The target was a DUF6287 domain-containing protein from Streptococcus, possibly represented here by a single domain, and the binder was a helical minibinder of 77 residues.

Target sequence: MNKIRAIAVTVILTIALGACGQKSATPPSSSRTNDTTQAVTTDSSSLATTEIPSTSENPVSFRYLSMDIQAISQGDYSSVIGKWVREDGEGTFVFNSVGLVGDSTISTSSKIVDGILETGIKNSGGYGVGWLMIPAGVPIPRDYYEEKDESDINRDRMYGAHTSFKNINSAEVFYRVPPQTNIESNPLTTNDTGVRLESGPDTINYANTILGPLNWSIIESNYNRTESIPFELLQGENGFLFRVYRNGVIISHTKDAIVYIP

Starting binder sequence: SIEEVIERVDELMSRYSNYFLFDDFVEALSATREARRELRELIERGGTVEEAERVYRRFRESIREKLKRAGRLELFR

Backbone model:
Amino acid sequence: MNKIRAIAVTVILTIALGACGQKSATPPSSSRTNDTTQAVTTDSSSLATTEIPSTSENPVSFRYLSMDIQAISQGDYSSVIGKWVREDGEGTFVFNSVGLVGDSTISTSSKIVDGILETGIKNSGGYGVGWLMIPAGVPIPRDYYEEKDESDINRDRMYGAHTSFKNINSAEVFYRVPPQTNIESNPLTTNDTGVRLESGPDTINYANTILGPLNWSIIESNYNRTESIPFELLQGENGFLFRVYRNGVIISHTKDAIVYIP
Amino acid sequence: SIEEVIERVDELMSRYSNYFLFDDFVEALSATREARRELRELIERGGTVEEAERVYRRFRESIREKLKRAGRLELFR
Repeated sequence: MNKIRAIAVTVILTIALGACGQKSATPPSSSRTNDTTQAVTTDSSSLATTEIPSTSENPVSFRYLSMDIQAISQGDYSSVIGKWVREDGEGTFVFNSVGLVGDSTISTSSKIVDGILETGIKNSGGYGVGWLMIPAGVPIPRDYYEEKDESDINRDRMYGAHTSFKNINSAEVFYRVPPQTNIESNPLTTNDTGVRLESGPDTINYANTILGPLNWSIIESNYNRTESIPFELLQGENGFLFRVYRNGVIISHTKDAIVYIP
Repeated sequence: SIEEVIERVDELMSRYSNYFLFDDFVEALSATREARRELRELIERGGTVEEAERVYRRFRESIREKLKRAGRLELFR
């Protein structure tokens, strides 16, 4: 059952001008299966300043990196990696670390207004739709709708903006699809994620699929360890740094936060 | 009414949005929202239709320029 597929599938219909909905999961799970060996993440910080004590027993934080529209406006999509589905199931977009996966493209010409990122998505046929990225806690301004906004303000969300007057209906809002792994606990304490990566090319291929094809260099590898889930620290040609673990979990090295769980 | 001017802004954008170069489409969407914001502020403070028409004319000119950049000025009316 350990297939690295779903990720590679990405399925993105370039069509329909981008609208398909699905819920994000609740907060990160916790697990306490085999925590002693799963303290594996402790050594991953050896690249920073050498004196950092890697012996802290606190595991990596289990929150997803919050949507960071400032970084996105500069081309860093790490905070929105994954599958985003319209609540009614009628649209899907998948982001890697640098933009959209598939035949659609996201504009590099974006603007931040009232805490919301405005951009656009164009499909391969040349048809575009306005695209909003809205962090949790940020209301959508009345400029975008006539009477009400039914989106969940407590969640990061995205919306295909139109020029017509309408209410923002909950069915049309995109939320991040929760990971398939039940993460009530530290996802680095289990190998039961459906993903098992080998060092080197296997991990590089996975990073190309999930993070984007950035000519990844392996900066550090601890795959010779047997007491913990190993990882490889990858650096992309654009300088992005990610820890890619054998179980498929990916952590932003610079933010020390989860960007992907299978 | 100023509400009718808002509808004209939206219709103008909808009419031409498929002809813009992509980066101009993104800018036009932002300009549409800025125009709507200005018009709603006029409604709230009791502004005049003449003020609203000025907002509309500025917006309309920006649309015309985008069609010109796309080589489709013949569609503009």

The site on the target combined strand residues (Lys111, Val113, Glu118 to Lys122, Gly128 to Gly130), loop residues (Ser107 to Ser109, Asp114, Pro141, His162 to Lys166) and the helical Asp143 and Tyr144. The binder met it mainly through its second helix. All structures were predicted, and every effect described reflects a computed score of the interface rather than a measurement.

## Candidate 1: S14E

The substitution S14E, in the binder's first helix, was superior to the starting design by the score. Ser14 had only grazed the target's Thr163, while the longer glutamate brushed Ser164 as well. Such light contact hardly explained the gain, but Glu14 was carried forward.

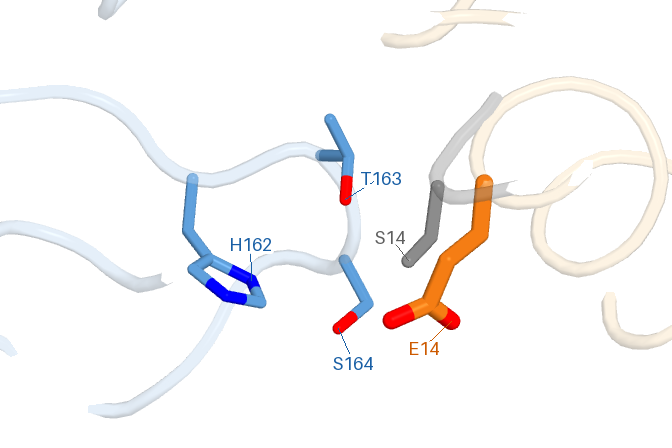
S14E beside the target's His162, Thr163 and Ser164, with the old side chain in gray, the new one in orange and target residues in blue. Dashes in these pictures mark polar contacts in a single prediction; the text follows the consensus of the predictions, so the two can differ.

## Candidate 2: F25L and V26Y

Together, F25L and V26Y in the second helix scored far below the best design so far. Leu25 still rested on the target's Gly128 and Val129. Val26 had lain against the target's Thr119, whereas tyrosine also spread over Ser109 to Lys111 and Glu118, and the binder's Asp23 lost its packing against Ser109. Crowding or the loss of the Phe25 ring could have been responsible.

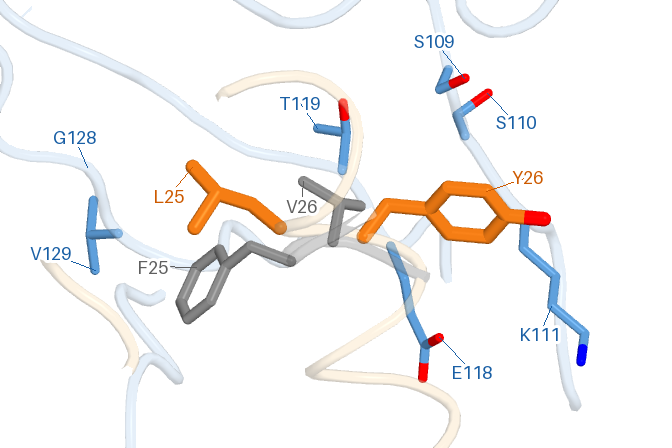
V26Y and F25L with the target's Ser109 to Lys111, Glu118, Thr119, Gly128 and Val129.

## Candidate 3: F22S

F22S, also in the second helix, was expected to reduce affinity greatly. Phe22 had covered the target's Ser107, Gly120, Ile121, Lys122 and Gly128, a patch where glycines plausibly left room for a flat ring. Serine only skimmed Lys122. The binder shifted, and its Ser30 and Glu34 lost their bonds to the target's Glu118 and Lys111.

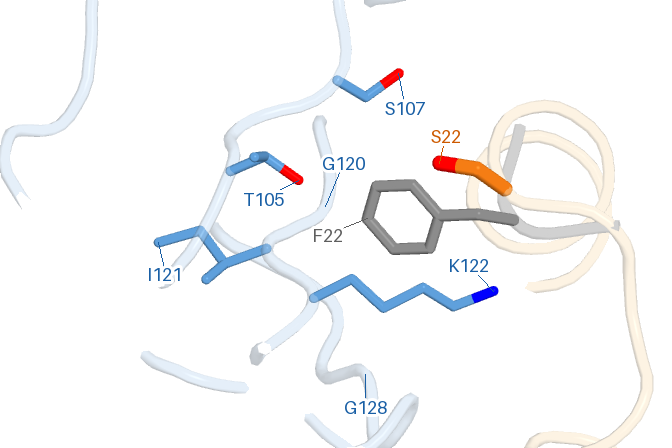
F22S with the target's Ser107, Gly120 to Lys122 and Gly128.

## Candidate 4: F22E and T32E

The pair F22E and T32E underperformed severely in silico. Glu22 left the glycine patch, retaining the target's Ser107 and hydrogen-bonding to the Thr108 backbone. Position 32, previously without a stable contact, just reached the target's His162. The binder moved, and its Asp23 and Ser30 lost hydrogen bonds. Removing the ring probably contributed, although the two substitutions were not separated.

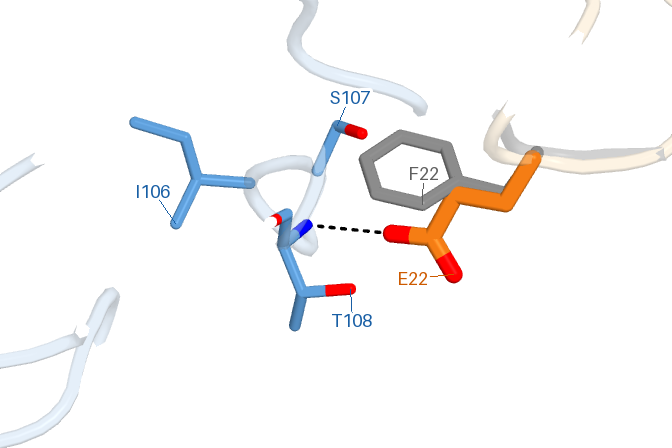
F22E near the target's Ile106, Ser107 and Thr108, with the old binder overlaid on the new pose.

## Candidate 5: F22L

With F22L, the design was inferior by the score. Leucine held the target's Ser107, Gly120 and Lys122 and added Thr105, but gave up Ile121 and Gly128, and the binder was displaced. The penalty was milder than with serine, suggesting that nonpolar bulk partly replaced the ring.

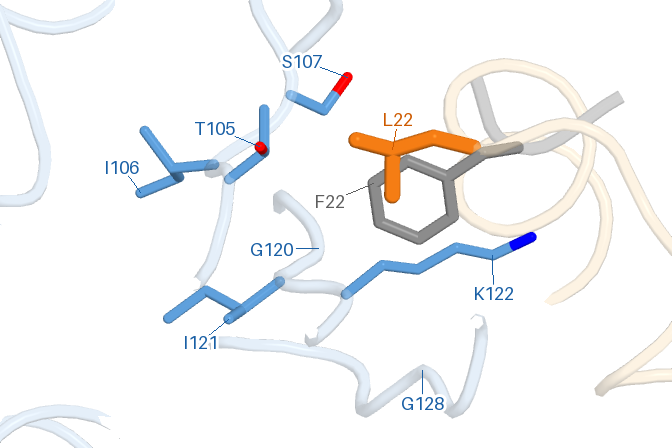
F22L with the target's Thr105 to Ser107, Gly120 to Lys122 and Gly128.

## Candidate 6: R37L

R37L was expected to reduce affinity sharply. From the second helix, Arg37 had formed salt bridges with the target's Asp114 and Asp143; leucine merely leaned on Asp143. The binder's Arg33 took up a bridge to Asp114, apparently too little compensation at this acidic patch.

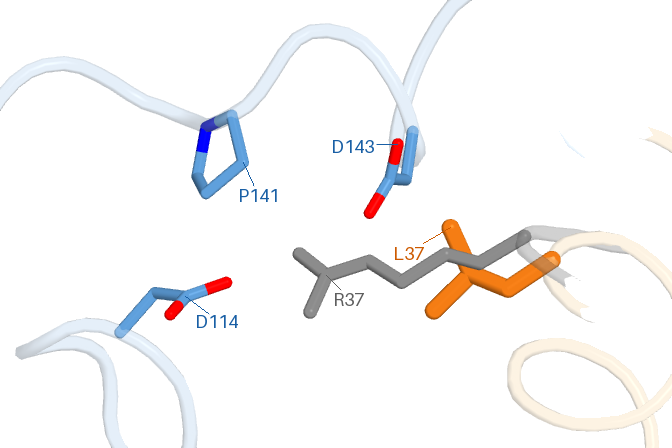
R37L with the target's Asp114, Pro141 and Asp143.

## Candidate 7: F22Y

F22Y scored far below the best design so far. Of phenylalanine's partners on the target, tyrosine kept only Ser107 and Lys122, and the binder changed position. The added hydroxyl may have prevented the ring from settling over the glycines.

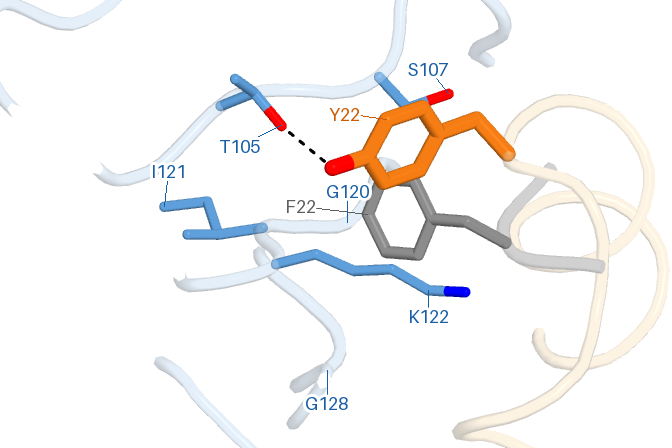
F22Y with the target's Ser107, Gly120 to Lys122 and Gly128.

## Candidate 8: N18D and E27R

Combined, N18D and E27R outperformed the best design so far in silico, and both were retained. Position 18, in the first helix, had no lasting target contact before or after. In the second helix, Glu27 had also lacked one, but arginine hydrogen-bonded to the target's Ser109. The binder's Asp10 also gained a salt bridge to the target's Lys166, and Leu29 reached the target's Phe165. These contacts may have helped, but neither substitution could be credited alone.

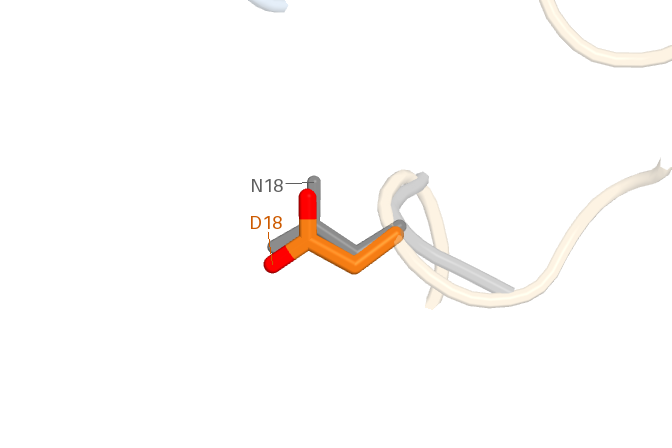
N18D, with no target residue near enough to be drawn.

## Candidate 9: E34F

E34F proved inferior by the score. Phenylalanine lay against the target's Val113, replacing the salt bridge from Glu34 in the second helix to the target's Lys111. The binder's Asp10 bridge also disappeared. Charge pairing seemed worth more here than nonpolar contact.

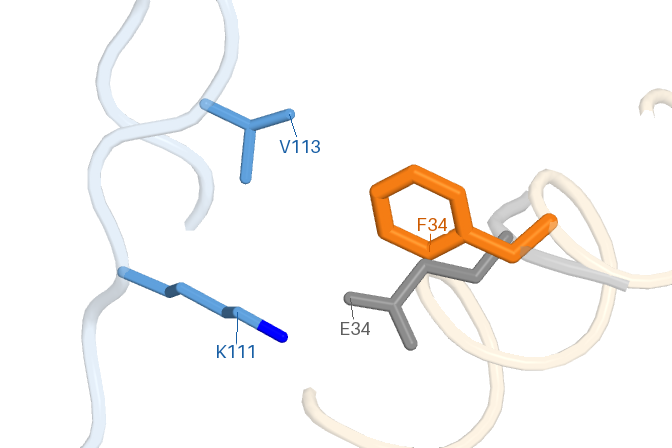
E34F with the target's Lys111 and Val113.

## Candidate 10: R57E

R57E scored about level with the best design so far and was not kept. Neither arginine nor glutamate at this third-helix position engaged the target consistently, which probably made the charge reversal immaterial.

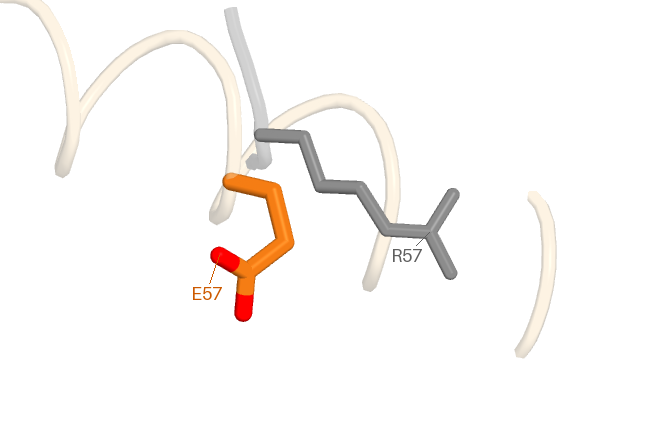
R57E, with no target residue close enough to be shown.

## Candidate 11: R33F and R40L

Introduced together in the second helix, R33F and R40L underperformed by a wide margin in silico. Though near the target's positive Lys111, Arg33 had packed against Val113, formed a salt bridge with Glu118 and hydrogen-bonded to Tyr144. Phenylalanine kept only packing against Tyr144, and the binder shifted. Position 40 traded a faint contact with the target's Arg142 for one with Asp143, so losing Arg33 was the likelier, though unproven, cause.

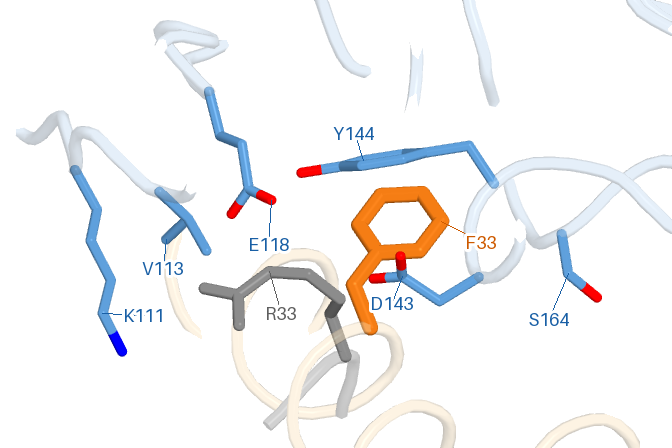
R33F with the target's Lys111, Val113, Glu118, Asp143, Tyr144 and Ser164.

## Candidate 12: F22T

A large reduction in affinity was expected from F22T. Threonine touched the target's Gly120 and Lys122 and hydrogen-bonded to the Gly128 backbone, but lost Ser107 and Ile121. As with glutamate, a backbone hydrogen bond appeared to be a poor exchange for the ring's broad coverage.

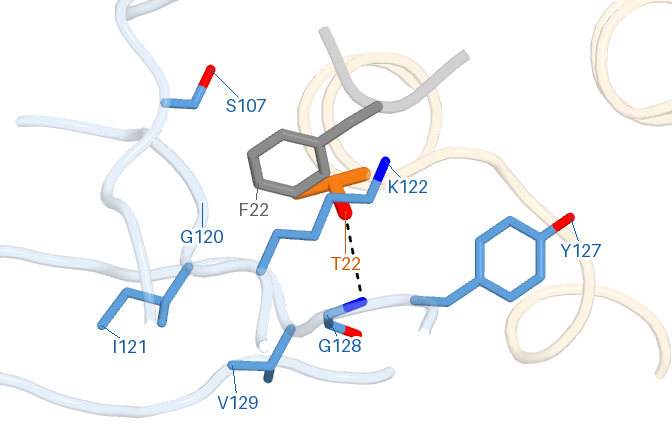
F22T with the target's Ser107, Gly120 to Lys122 and Tyr127 to Val129.

## Candidate 13: M13L and L29E

The candidate bearing M13L and L29E was greatly inferior by the score. In the first helix, position 13 moved its contact from the target's Thr163 to Ser164. In the second, Leu29 had spanned the target's Thr163 to Phe165, whereas glutamate met only Thr163. The binder's Arg37 also lost its bridge to the target's Asp143. A charge may have suited this uncharged stretch poorly, though M13L could have shared the blame.

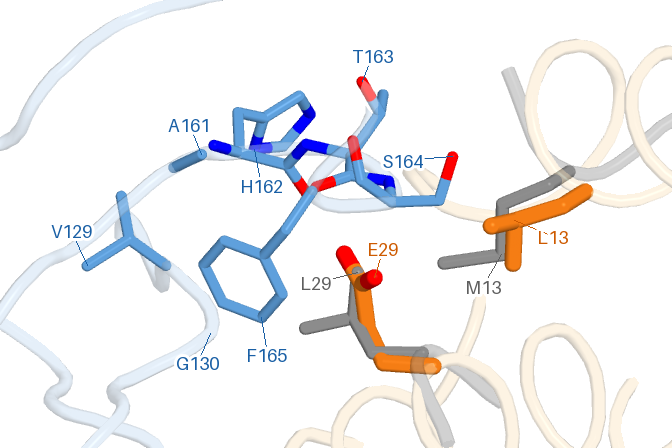
L29E and M13L with the target's Val129, Gly130 and Ala161 to Phe165.

## Candidate 14: E41D

E41D left the expected affinity essentially unchanged and was not adopted. It shortened a second-helix side chain while preserving its charge, and neither form held a contact with the target.

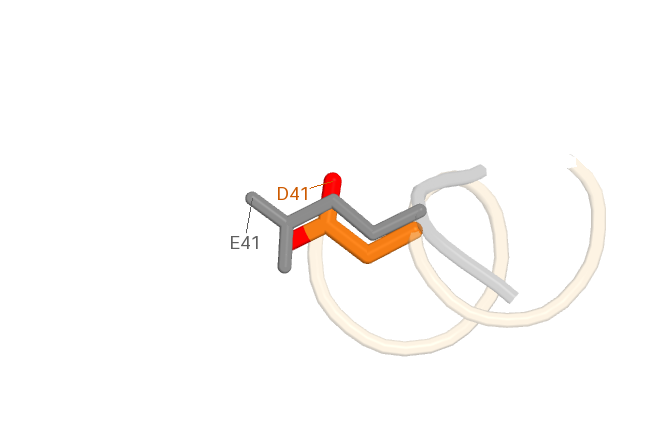
E41D, with no target residue within drawing range.

## Candidate 15: T32S

T32S scored above the best design so far and was kept. Thr32 had lightly touched the target's Thr163 and Ser164, while serine made no stable contact. The binder's Asp10 now packed against the target's Lys166 and Arg33 against Asp143, although Met13 left Thr163. Removing a methyl group may have let the helix settle better, but the contacts gave no firm explanation.

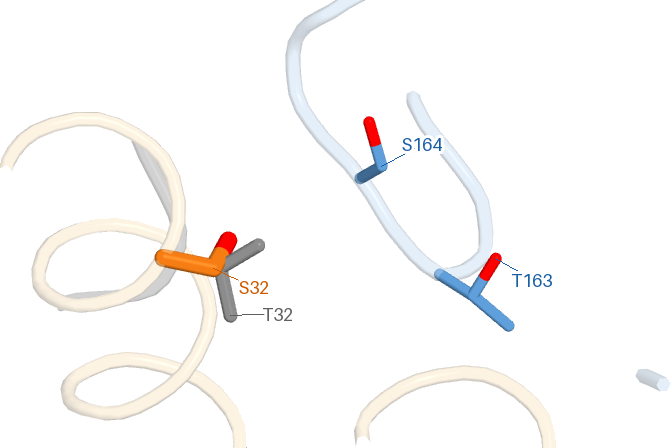
T32S with the target's Thr163 and Ser164.

## The final design

The best design overall carried S14E, N18D, E27R and T32S. It scored far above the starting design, and its interface was predicted with confidence.

Final binder sequence: SIEEVIERVDELMERYSDYFLFDDFVRALSASREARRELRELIERGGTVEEAERVYRRFRESIREKLKRAGRLELFR

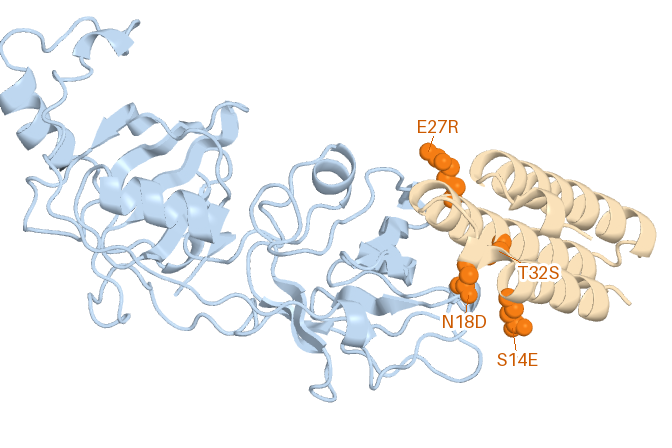
The whole final complex, with the target in pale blue, the binder in pale orange and side chains that differ from the start as orange spheres.

## What the target favored

The predictions favored an interface carried by the binder's second helix. Position 22 called for phenylalanine over the target's Gly120 to Lys122, since small, acidic, aliphatic and even tyrosine replacements all scored lower. Arginine at 37, facing the target's Asp114 and Asp143, and glutamate at 34, facing Lys111, supplied complementary charges that were better not exchanged for nonpolar groups.

Paired substitutions gave less certain support for keeping the binder's Arg33 against the target's Glu118 and Tyr144, Leu29 against Thr163 to Phe165, Phe25 over Gly128 and Val129, and a compact Val26. The binder's Asp23 and Ser30 provided hydrogen bonds but were never varied.

The predicted gains lay around this core, in Glu14, Asp18 together with Arg27, and a small side chain at 32, while the substitutions at 41 and 57 made little difference. The predictions thus favored adjusting the margins of the interface and avoiding any loss of its aromatic packing or salt bridges.